Interviewer: The target is Erythromycin biosynthesis protein CIII-like C-terminal domain-containing protein, from Actinomycetes.

Target sequence: MLLVSLGSAYTRQAAFYRECVAAFGDLPGWHVVLQIGKYVDPGELGEIPANVEVHNWVPQLAILERADAFITHAGMGGSSEGLYCGVPMIAVPQGAEQPMNADRLVELGVARRLDMADATAGALRAALTELTADAEVARRVARLRDEVRAEGGTARAADLIEDALR

Starting minibinder sequence: MSKEERERRAEQFKYFKKYLARQLEELRENGFNPELLERIARDAAVFTRILGPTPPEFAEALR

This is the structural model for those sequences.
Amino acid sequence: MLLVSLGSAYTRQAAFYRECVAAFGDLPGWHVVLQIGKYVDPGELGEIPANVEVHNWVPQLAILERADAFITHAGMGGSSEGLYCGVPMIAVPQGAEQPMNADRLVELGVARRLDMADATAGALRAALTELTADAEVARRVARLRDEVRAEGGTARAADLIEDALR
Amino acid sequence: MSKEERERRAEQFKYFKKYLARQLEELRENGFNPELLERIARDAAVFTRILGPTPPEFAEALR
């Protein structure tokens, strides 16, 4: 299963979503959940193949727990949820912190970066194929997931946040 | 760590602080919300262990 989501803020990207439909529509063995935000109408994407679901909003964490790959803008939410669920990523950054997160995910060996201007159907399909064929990516992302989920990890982070609020 | 890497990580942490500040303000405005607290804690754990600086640098930057 593939999740595609650019988050919630910069989602006016109908051309990108059309490239995703072209790239992954009718792709054997893949079911695609395409989150298009609240500013794009599903009708702008043309005919939707049977293996593609289009939604304005999705329960992202719940989907990521079942996903085999994740195309993300690499915002703080998307990056952290992808790592927490141990899902290989394709990072399509647009601004703010996203490029830095994308570069870090690539440095960690758990993602590929593909800039929006280069995100054609062919490039998207190639990135997915190469990412999911790489057994080292799968091992790295699973190891990082286990490190983040280790006992005391989130509790320690919560303590630091509470201390900072004082 | 090199000077250039330290500067890059400081910039990453600046954005994380802005993100975290927005989430904490939402928590204050809406009162206790276990799901939002869990999201904040998860995001902080990923940032401190994986994406951003080490825990000591994180603690100092939050002061």

Designer: All structures and binding outcomes here are computational predictions, not assay measurements.

Interviewer: What does p.Glu11Tyr + p.Gln12Leu do to the binder?

Designer: It ranks about level, so the starting sequence remains the working design. Both original residues, in the first helix, lie against the target's Met100. The mutant cannot be placed reliably, leaving its contacts uncertain.

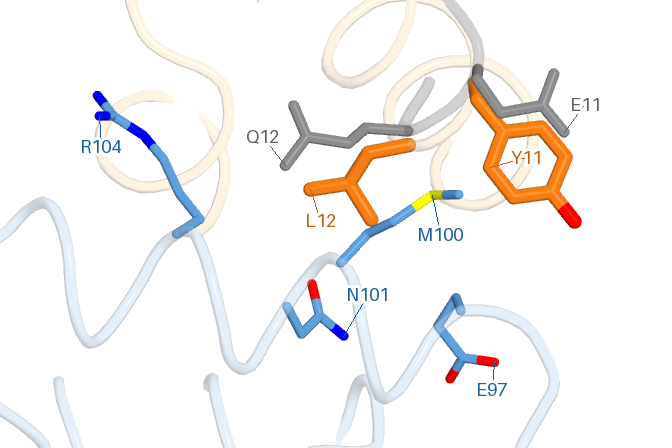
Close-up of p.Glu11Tyr + p.Gln12Leu near target Met100, with old side chains gray, new ones orange and target residues blue. These views use one predicted model apiece and draw its polar contacts as dashes; the description keeps to bonds found in a majority of the models.

Interviewer: And p.Pro55Tyr + p.Phe58Leu, in the third helix?

Designer: Predicted affinity increases, making this the working design. Proline only grazes the target's Arg156, whereas tyrosine rests against Arg156 and Leu160. Leu58 gives up phenylalanine's contact with Leu160. The tyrosine ring plausibly covers more of that target helix, though neither substitution is tested alone.

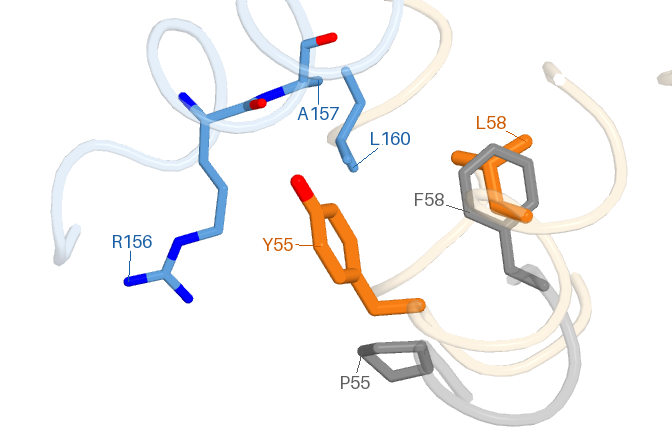
The substitutions p.Pro55Tyr + p.Phe58Leu beside target Arg156, Ala157 and Leu160.

Interviewer: What about p.Tyr19Trp + p.Phe47Met?

Designer: This mutant outperforms in silico and becomes the working design. Both positions, on the first and second helices, keep touching the target's Met76, and Met47 also reaches Ser80. A broader ring paired with a flexible side chain may fit around Met76 better.

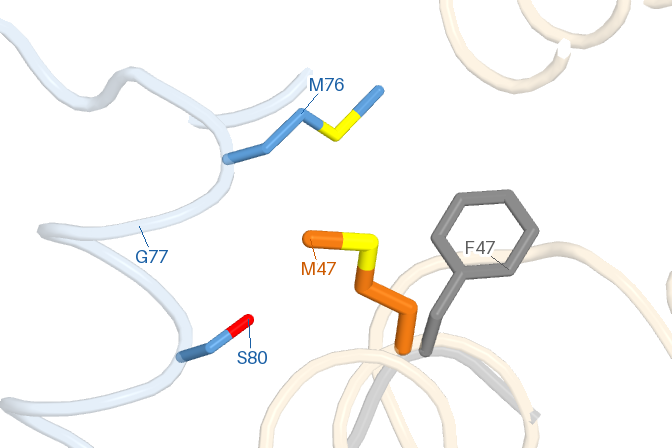
The p.Phe47Met substitution with target Met76, Gly77 and Ser80.

Interviewer: How does p.Arg39Met + p.Leu51Tyr fare in the second helix?

Designer: It ranks lower and is dropped. Position 39 loses its faint contact with the target's Glu81. Tyr51 keeps leucine's contact with target Arg104 and adds hydrogen bonds to Met100 and Asn101. Those gains don't explain the decline, though removing a positive charge near Glu81 might contribute.

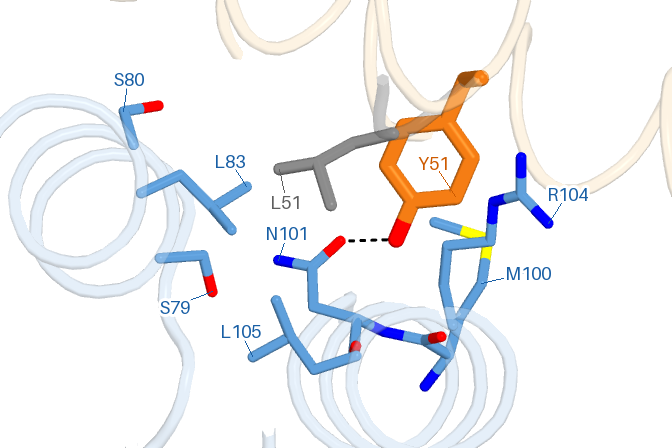
The p.Leu51Tyr substitution among target Met100, Asn101 and Arg104.

Interviewer: Take p.Gln12Phe + p.Arg28Tyr + p.Arg42Trp + p.Arg49Gln.

Designer: Predicted affinity decreases sharply. On the target, Phe12 adds Met76 to its Met100 contact, and Trp42 spreads from Tyr84 to Leu61 and Glu81. However, position 28 lets go of Leu165 and position 49 of Val148. Removing these arginines may also weaken attraction to an acidic surface, but the blame can't be divided.

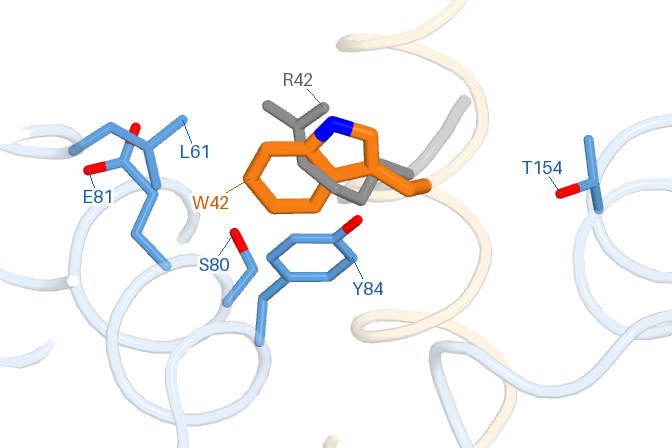
The p.Arg42Trp substitution near target Leu61, Glu81 and Tyr84.

Interviewer: What happens with p.Ala45Leu + p.Ile50Leu?

Designer: The pair underperforms in silico. Ala45 sits against the target's Gly153, and leucine extends to Thr154 and Ala157. Leu50 trades target Val148 for Leu144, keeping Leu83. Glycine lets a helix approach closely, so I suspect position 45 has little room to spare.

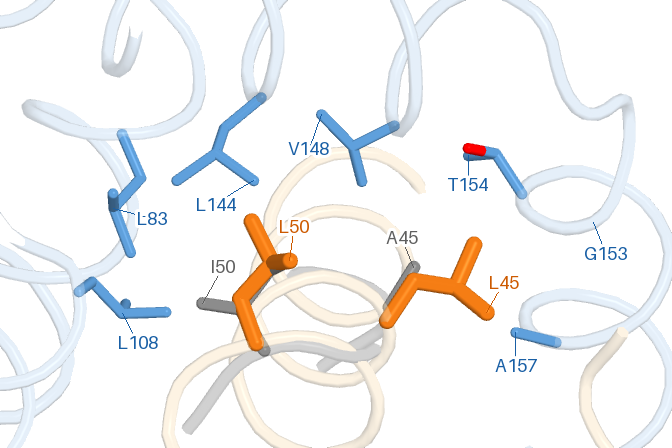
The substitutions p.Ala45Leu + p.Ile50Leu with target Leu83, Leu144, Val148 and Gly153.

Interviewer: And p.Leu24Gln + p.Asp43Leu?

Designer: That is predicted to impair binding severely. Polar Gln24, in the first helix, loses leucine's hydrophobic contact with the target's Leu165. Leu43 lies against target Ser80 and Glu81 but lacks the earlier backbone hydrogen bond to Ser80. Each substitution seems mismatched to the polarity of its surroundings.

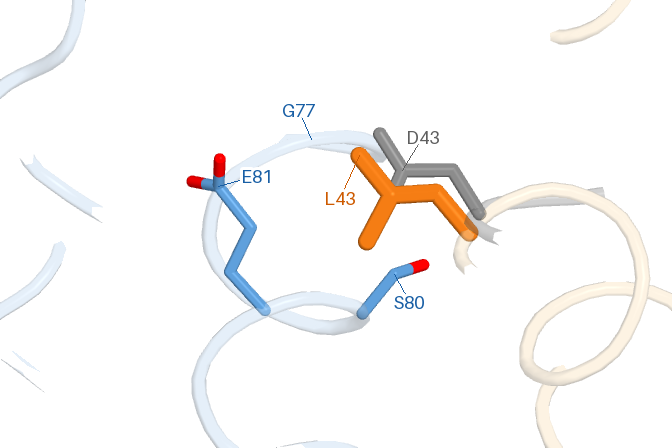
The p.Asp43Leu substitution beside target Gly77, Ser80 and Glu81.

Interviewer: Consider p.Tyr15Asp + p.Ile40Val + p.Arg49Lys + p.Tyr55Phe.

Designer: It ranks below the working design. Tyr15 covers the target's Ala96, Glu97 and Met100, while aspartate touches only the like-charged Glu97. Phe55, lacking a hydroxyl, loses the hydrogen bond to target Gly153's backbone. Lys49 shifts from Val148 to Glu147, and position 40 still just brushes Ile161. Positions 15 and 55 are the likelier causes.

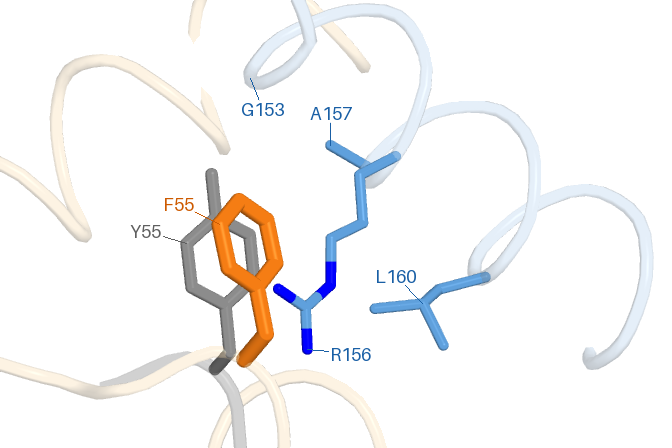
The p.Tyr55Phe substitution with target Gly153, Arg156 and Ala157.

Interviewer: What comes of p.Asp43Asn + p.Thr48Val?

Designer: It is predicted to improve binding, and both substitutions enter the working design. Asparagine keeps the backbone hydrogen bond to the target's Ser80 while removing a negative charge beside Glu81, which now forms a salt bridge with binder Arg39. Relieved repulsion is a reasonable explanation, although position 48, with no stable target contact either way, could help indirectly.

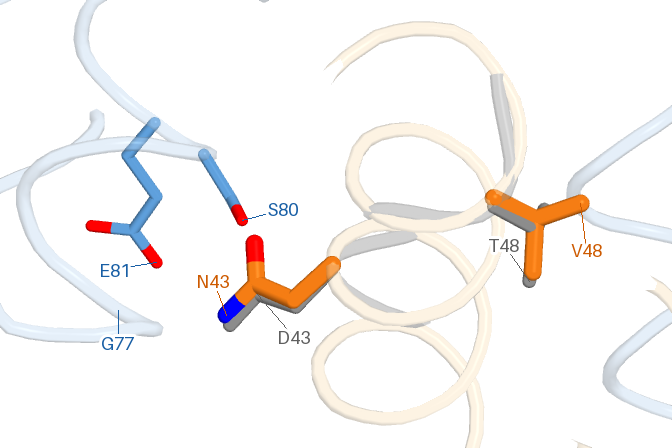
The substitutions p.Asp43Asn + p.Thr48Val, shown with target Ser80 and Glu81.

Interviewer: How about p.Phe16Met + p.Leu27Phe + p.Arg39Tyr + p.Asn43His?

Designer: It ranks far lower. Met16 and Phe27 make firmer contact with the target's Met76 and Leu165, respectively. But Tyr39 forfeits the salt bridge to Glu81, and bulkier His43 presses against Gly77, Ser80 and Glu81 without the hydrogen bond. The polar losses may outweigh the added packing.

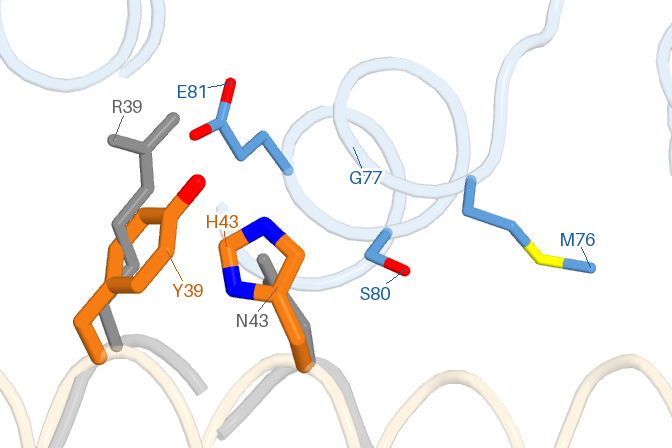
The substitutions p.Arg39Tyr + p.Asn43His near target Gly77, Ser80 and Glu81.

Interviewer: And p.Arg28Tyr + p.Met47Glu?

Designer: Predicted affinity decreases. Tyr28 loses arginine's light touch on the target's Leu165. Glu47 still meets Met76 and gains a hydrogen bond to Ser80, which may not repay the cost of burying a charge against methionine.

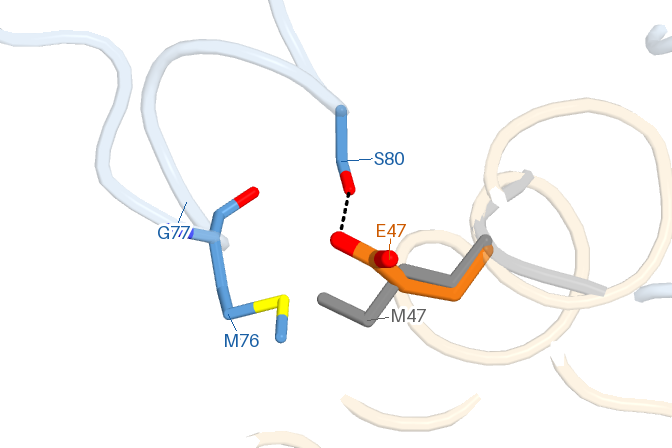
The p.Met47Glu substitution beside target Met76 and Ser80.

Interviewer: What does p.Tyr15Pro + p.Leu37Phe + p.Arg39Ser + p.Asn43Arg give?

Designer: It underperforms badly in silico, with no trustworthy binding arrangement. The original residues engage the target around Glu97, Ile161, Glu81 and Ser80, respectively. Proline could also disrupt the first helix, but the new contacts can't be read.

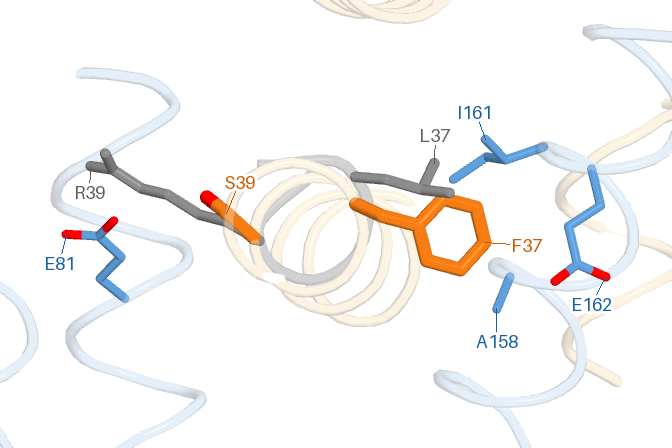
The substitutions p.Leu37Phe + p.Arg39Ser with target Glu81, Ile161 and Glu162.

Interviewer: What about p.Phe32Gly + p.Ile50Val?

Designer: The ranking is essentially unchanged, so the working design stays. Gly32, in a loop, loses contact with the target's Leu165, which binder Arg28 now touches, perhaps compensating. Val50 gives up target Val148 but retains Leu83 and a backbone hydrogen bond to Arg104.

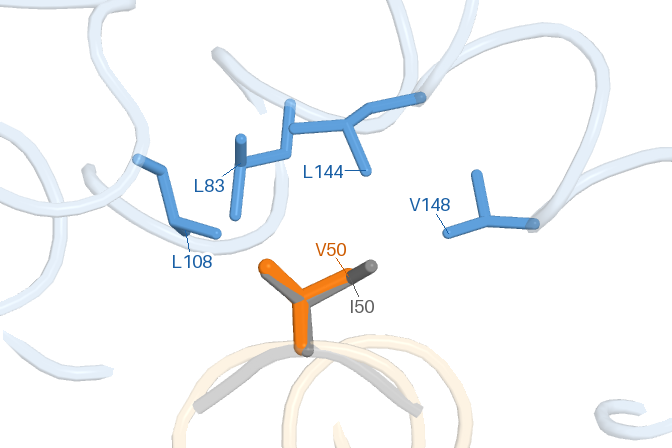
The p.Ile50Val substitution near target Leu83 and Val148.

Interviewer: And p.Tyr15Asn + p.Trp19Val?

Designer: Predicted affinity falls steeply, and the mutant's placement is unreliable. Tyr15 covers the target's Ala96, Glu97 and Met100, and Trp19 rests on Met76. Shrinking both rings probably removes much of the first helix's grip.

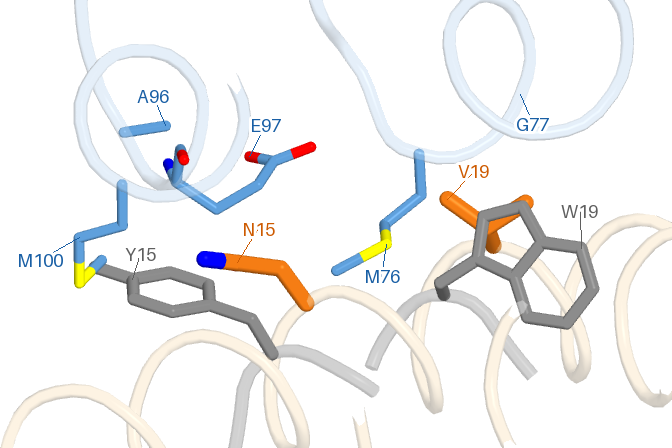
The substitutions p.Tyr15Asn + p.Trp19Val with target Met76, Ala96, Glu97 and Met100.

Interviewer: How does p.Phe16Leu + p.Arg49Lys + p.Ile50Val + p.Arg63Gln compare?

Designer: It ranks higher and becomes the working design. Lys49 keeps the target's Val148 and the salt bridge to Glu151, packing against Glu151 too, but drops the bridge to Glu147. Val50 again holds Leu83 and Arg104. Position 16 still only skims Met76, and position 63 has no lasting contact. These contacts don't clearly explain the gain, and both Lys49 and Val50 also appear in mutants that don't improve.

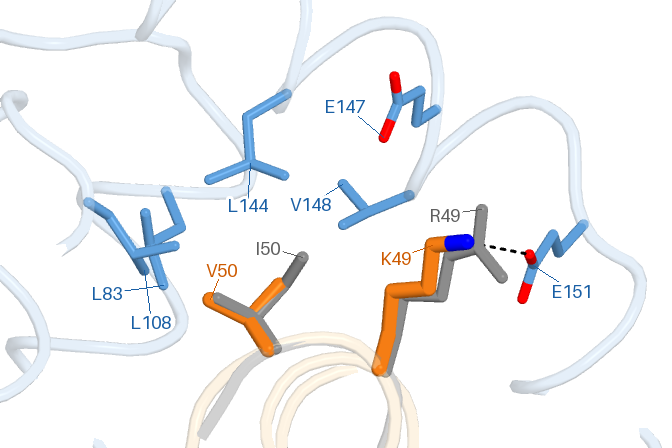
The substitutions p.Arg49Lys + p.Ile50Val among target Leu83, Glu147, Val148 and Glu151.

Interviewer: What is the effect of p.Glu11Lys + p.Tyr15Lys?

Designer: It is predicted to impair binding greatly. Position 11 largely withdraws from the target's Met100. Lys15 still touches Ala96 and Glu97, but despite its opposite charge shows no salt bridge to Glu97. A thin, flexible chain may be a poor replacement for a flat ring.

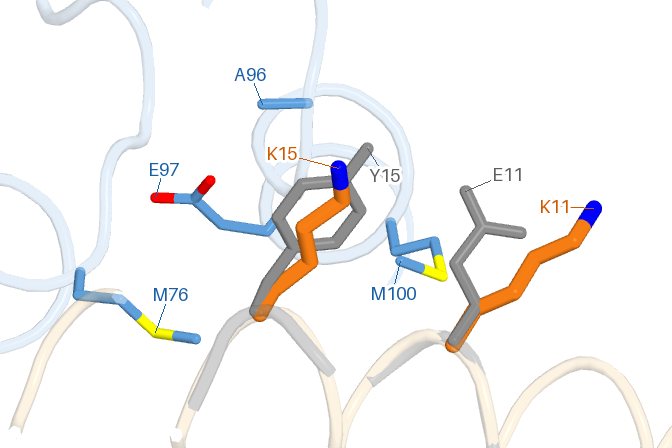
The substitutions p.Glu11Lys + p.Tyr15Lys near target Ala96, Glu97 and Met100.

Interviewer: And p.Lys18Ala + p.Ala45Ser?

Designer: This mutant ranks much lower. Position 18 has no persistent target contact before or after, and Ser45 meets the target's Gly153 as alanine does. Binder Lys49 loses its packing against Glu151. A hydroxyl may be unwelcome in the close fit at Gly153, but the contacts hardly explain so large a drop.

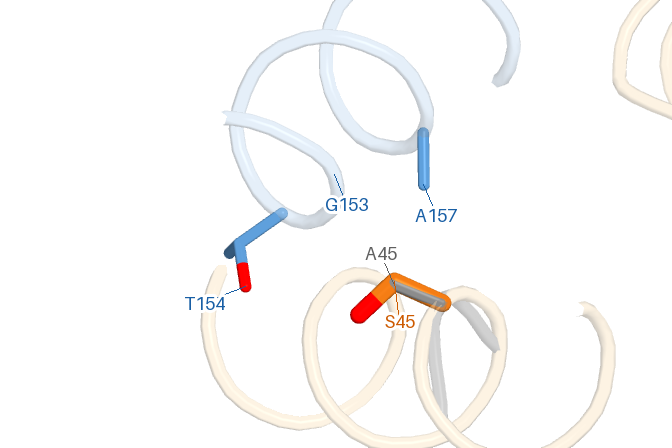
The p.Ala45Ser substitution with target Gly153, Thr154 and Ala157.

Interviewer: What if the pair is p.Tyr15Lys + p.Ala45Ser?

Designer: It underperforms heavily in silico. Lys15 adds the target's Met100 to Ala96 and Glu97, and Ser45 adds a hydrogen bond to Thr154's backbone. Those additions don't account for the result, which fits a preference for the original ring and methyl group.

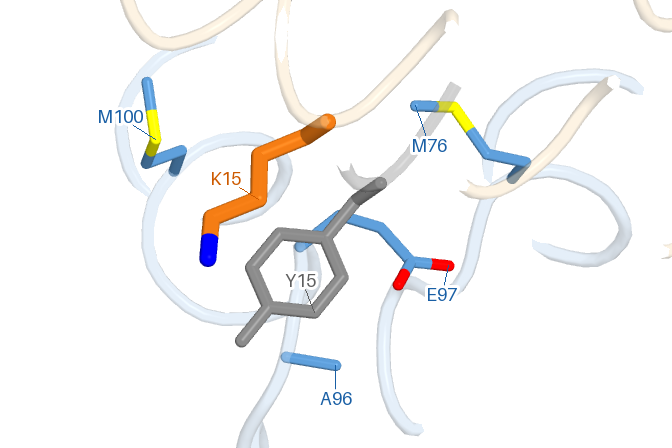
The p.Tyr15Lys substitution beside target Ala96, Glu97 and Met100.

Interviewer: And p.Tyr15Lys + p.Leu37Phe?

Designer: Predicted affinity decreases, though less steeply. Lys15 trades the target's Ala96 for Met100, while Phe37 adds Ala158 to leucine's contacts with Ile161 and Glu162. Binder Asn43 loses its hydrogen bond to Ser80. Losing Tyr15 is the recurring suspect, although it is never replaced alone.

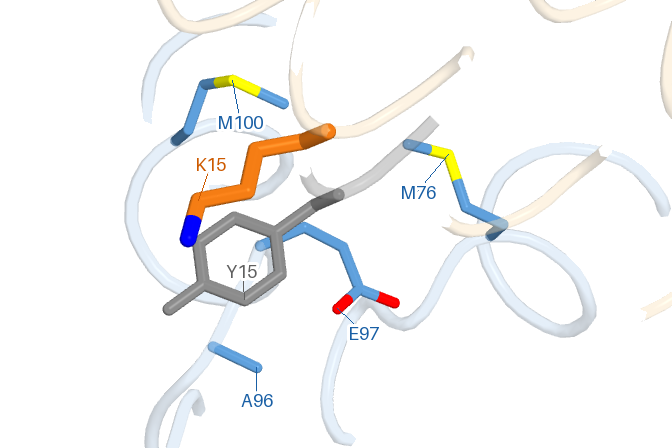
The p.Tyr15Lys substitution shown with target Ala96, Glu97 and Met100.

Interviewer: Which design comes out best overall?

Designer: The one carrying p.Phe16Leu + p.Tyr19Trp + p.Asp43Asn + p.Phe47Met + p.Thr48Val + p.Arg49Lys + p.Ile50Val + p.Pro55Tyr + p.Phe58Leu + p.Arg63Gln. It ranks far above the start, and its interface is predicted with confidence.

Final sequence: MSKEERERRAEQFKYLKKWLARQLEELRENGFNPELLERIARNAAVMVKVLGPTYPELAEALQ

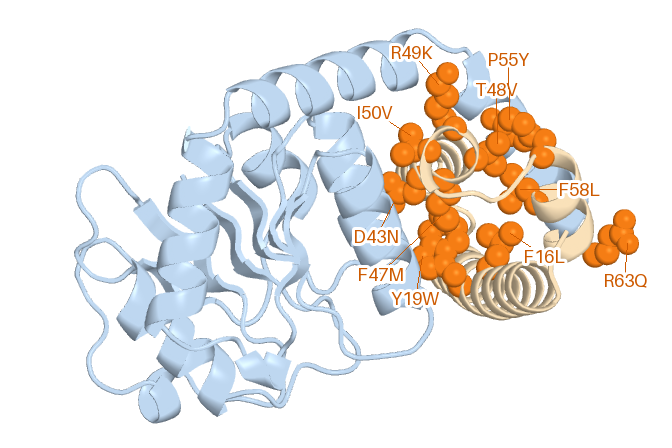
The whole final complex, with the target pale blue, the binder pale orange and side chains differing from the start as orange spheres.

Interviewer: What does this target want from a binder?

Designer: With the caution that substitutions always come in groups, the predictions favor aromatic residues on the first helix: Tyr15 over the target's Ala96 and Glu97, and Trp19 on Met76. Leu24 and Leu37 supply hydrophobic contact around target Leu165 and Ile161.

On the second helix, they favor neutral, polar Asn43 at the target's Ser80 and Glu81, small Ala45 against Gly153, and hydrophobic Val46, Met47, Val50 and Leu51 across Met76, Leu83 and Val148. Positive Arg39 and Lys49 pair with target Glu81 and Glu151. On the third helix, Tyr55 hydrogen-bonds to target Gly153's backbone, while Leu58 and Leu62 end up against Leu160.

The predictions argue against removing the ring at binder position 15, placing negative charge at 43 or 47, enlarging 43 or 45, and giving up the positive charge at 39. Extra contacts alone are a poor guide, since several mutants gain them and still rank lower.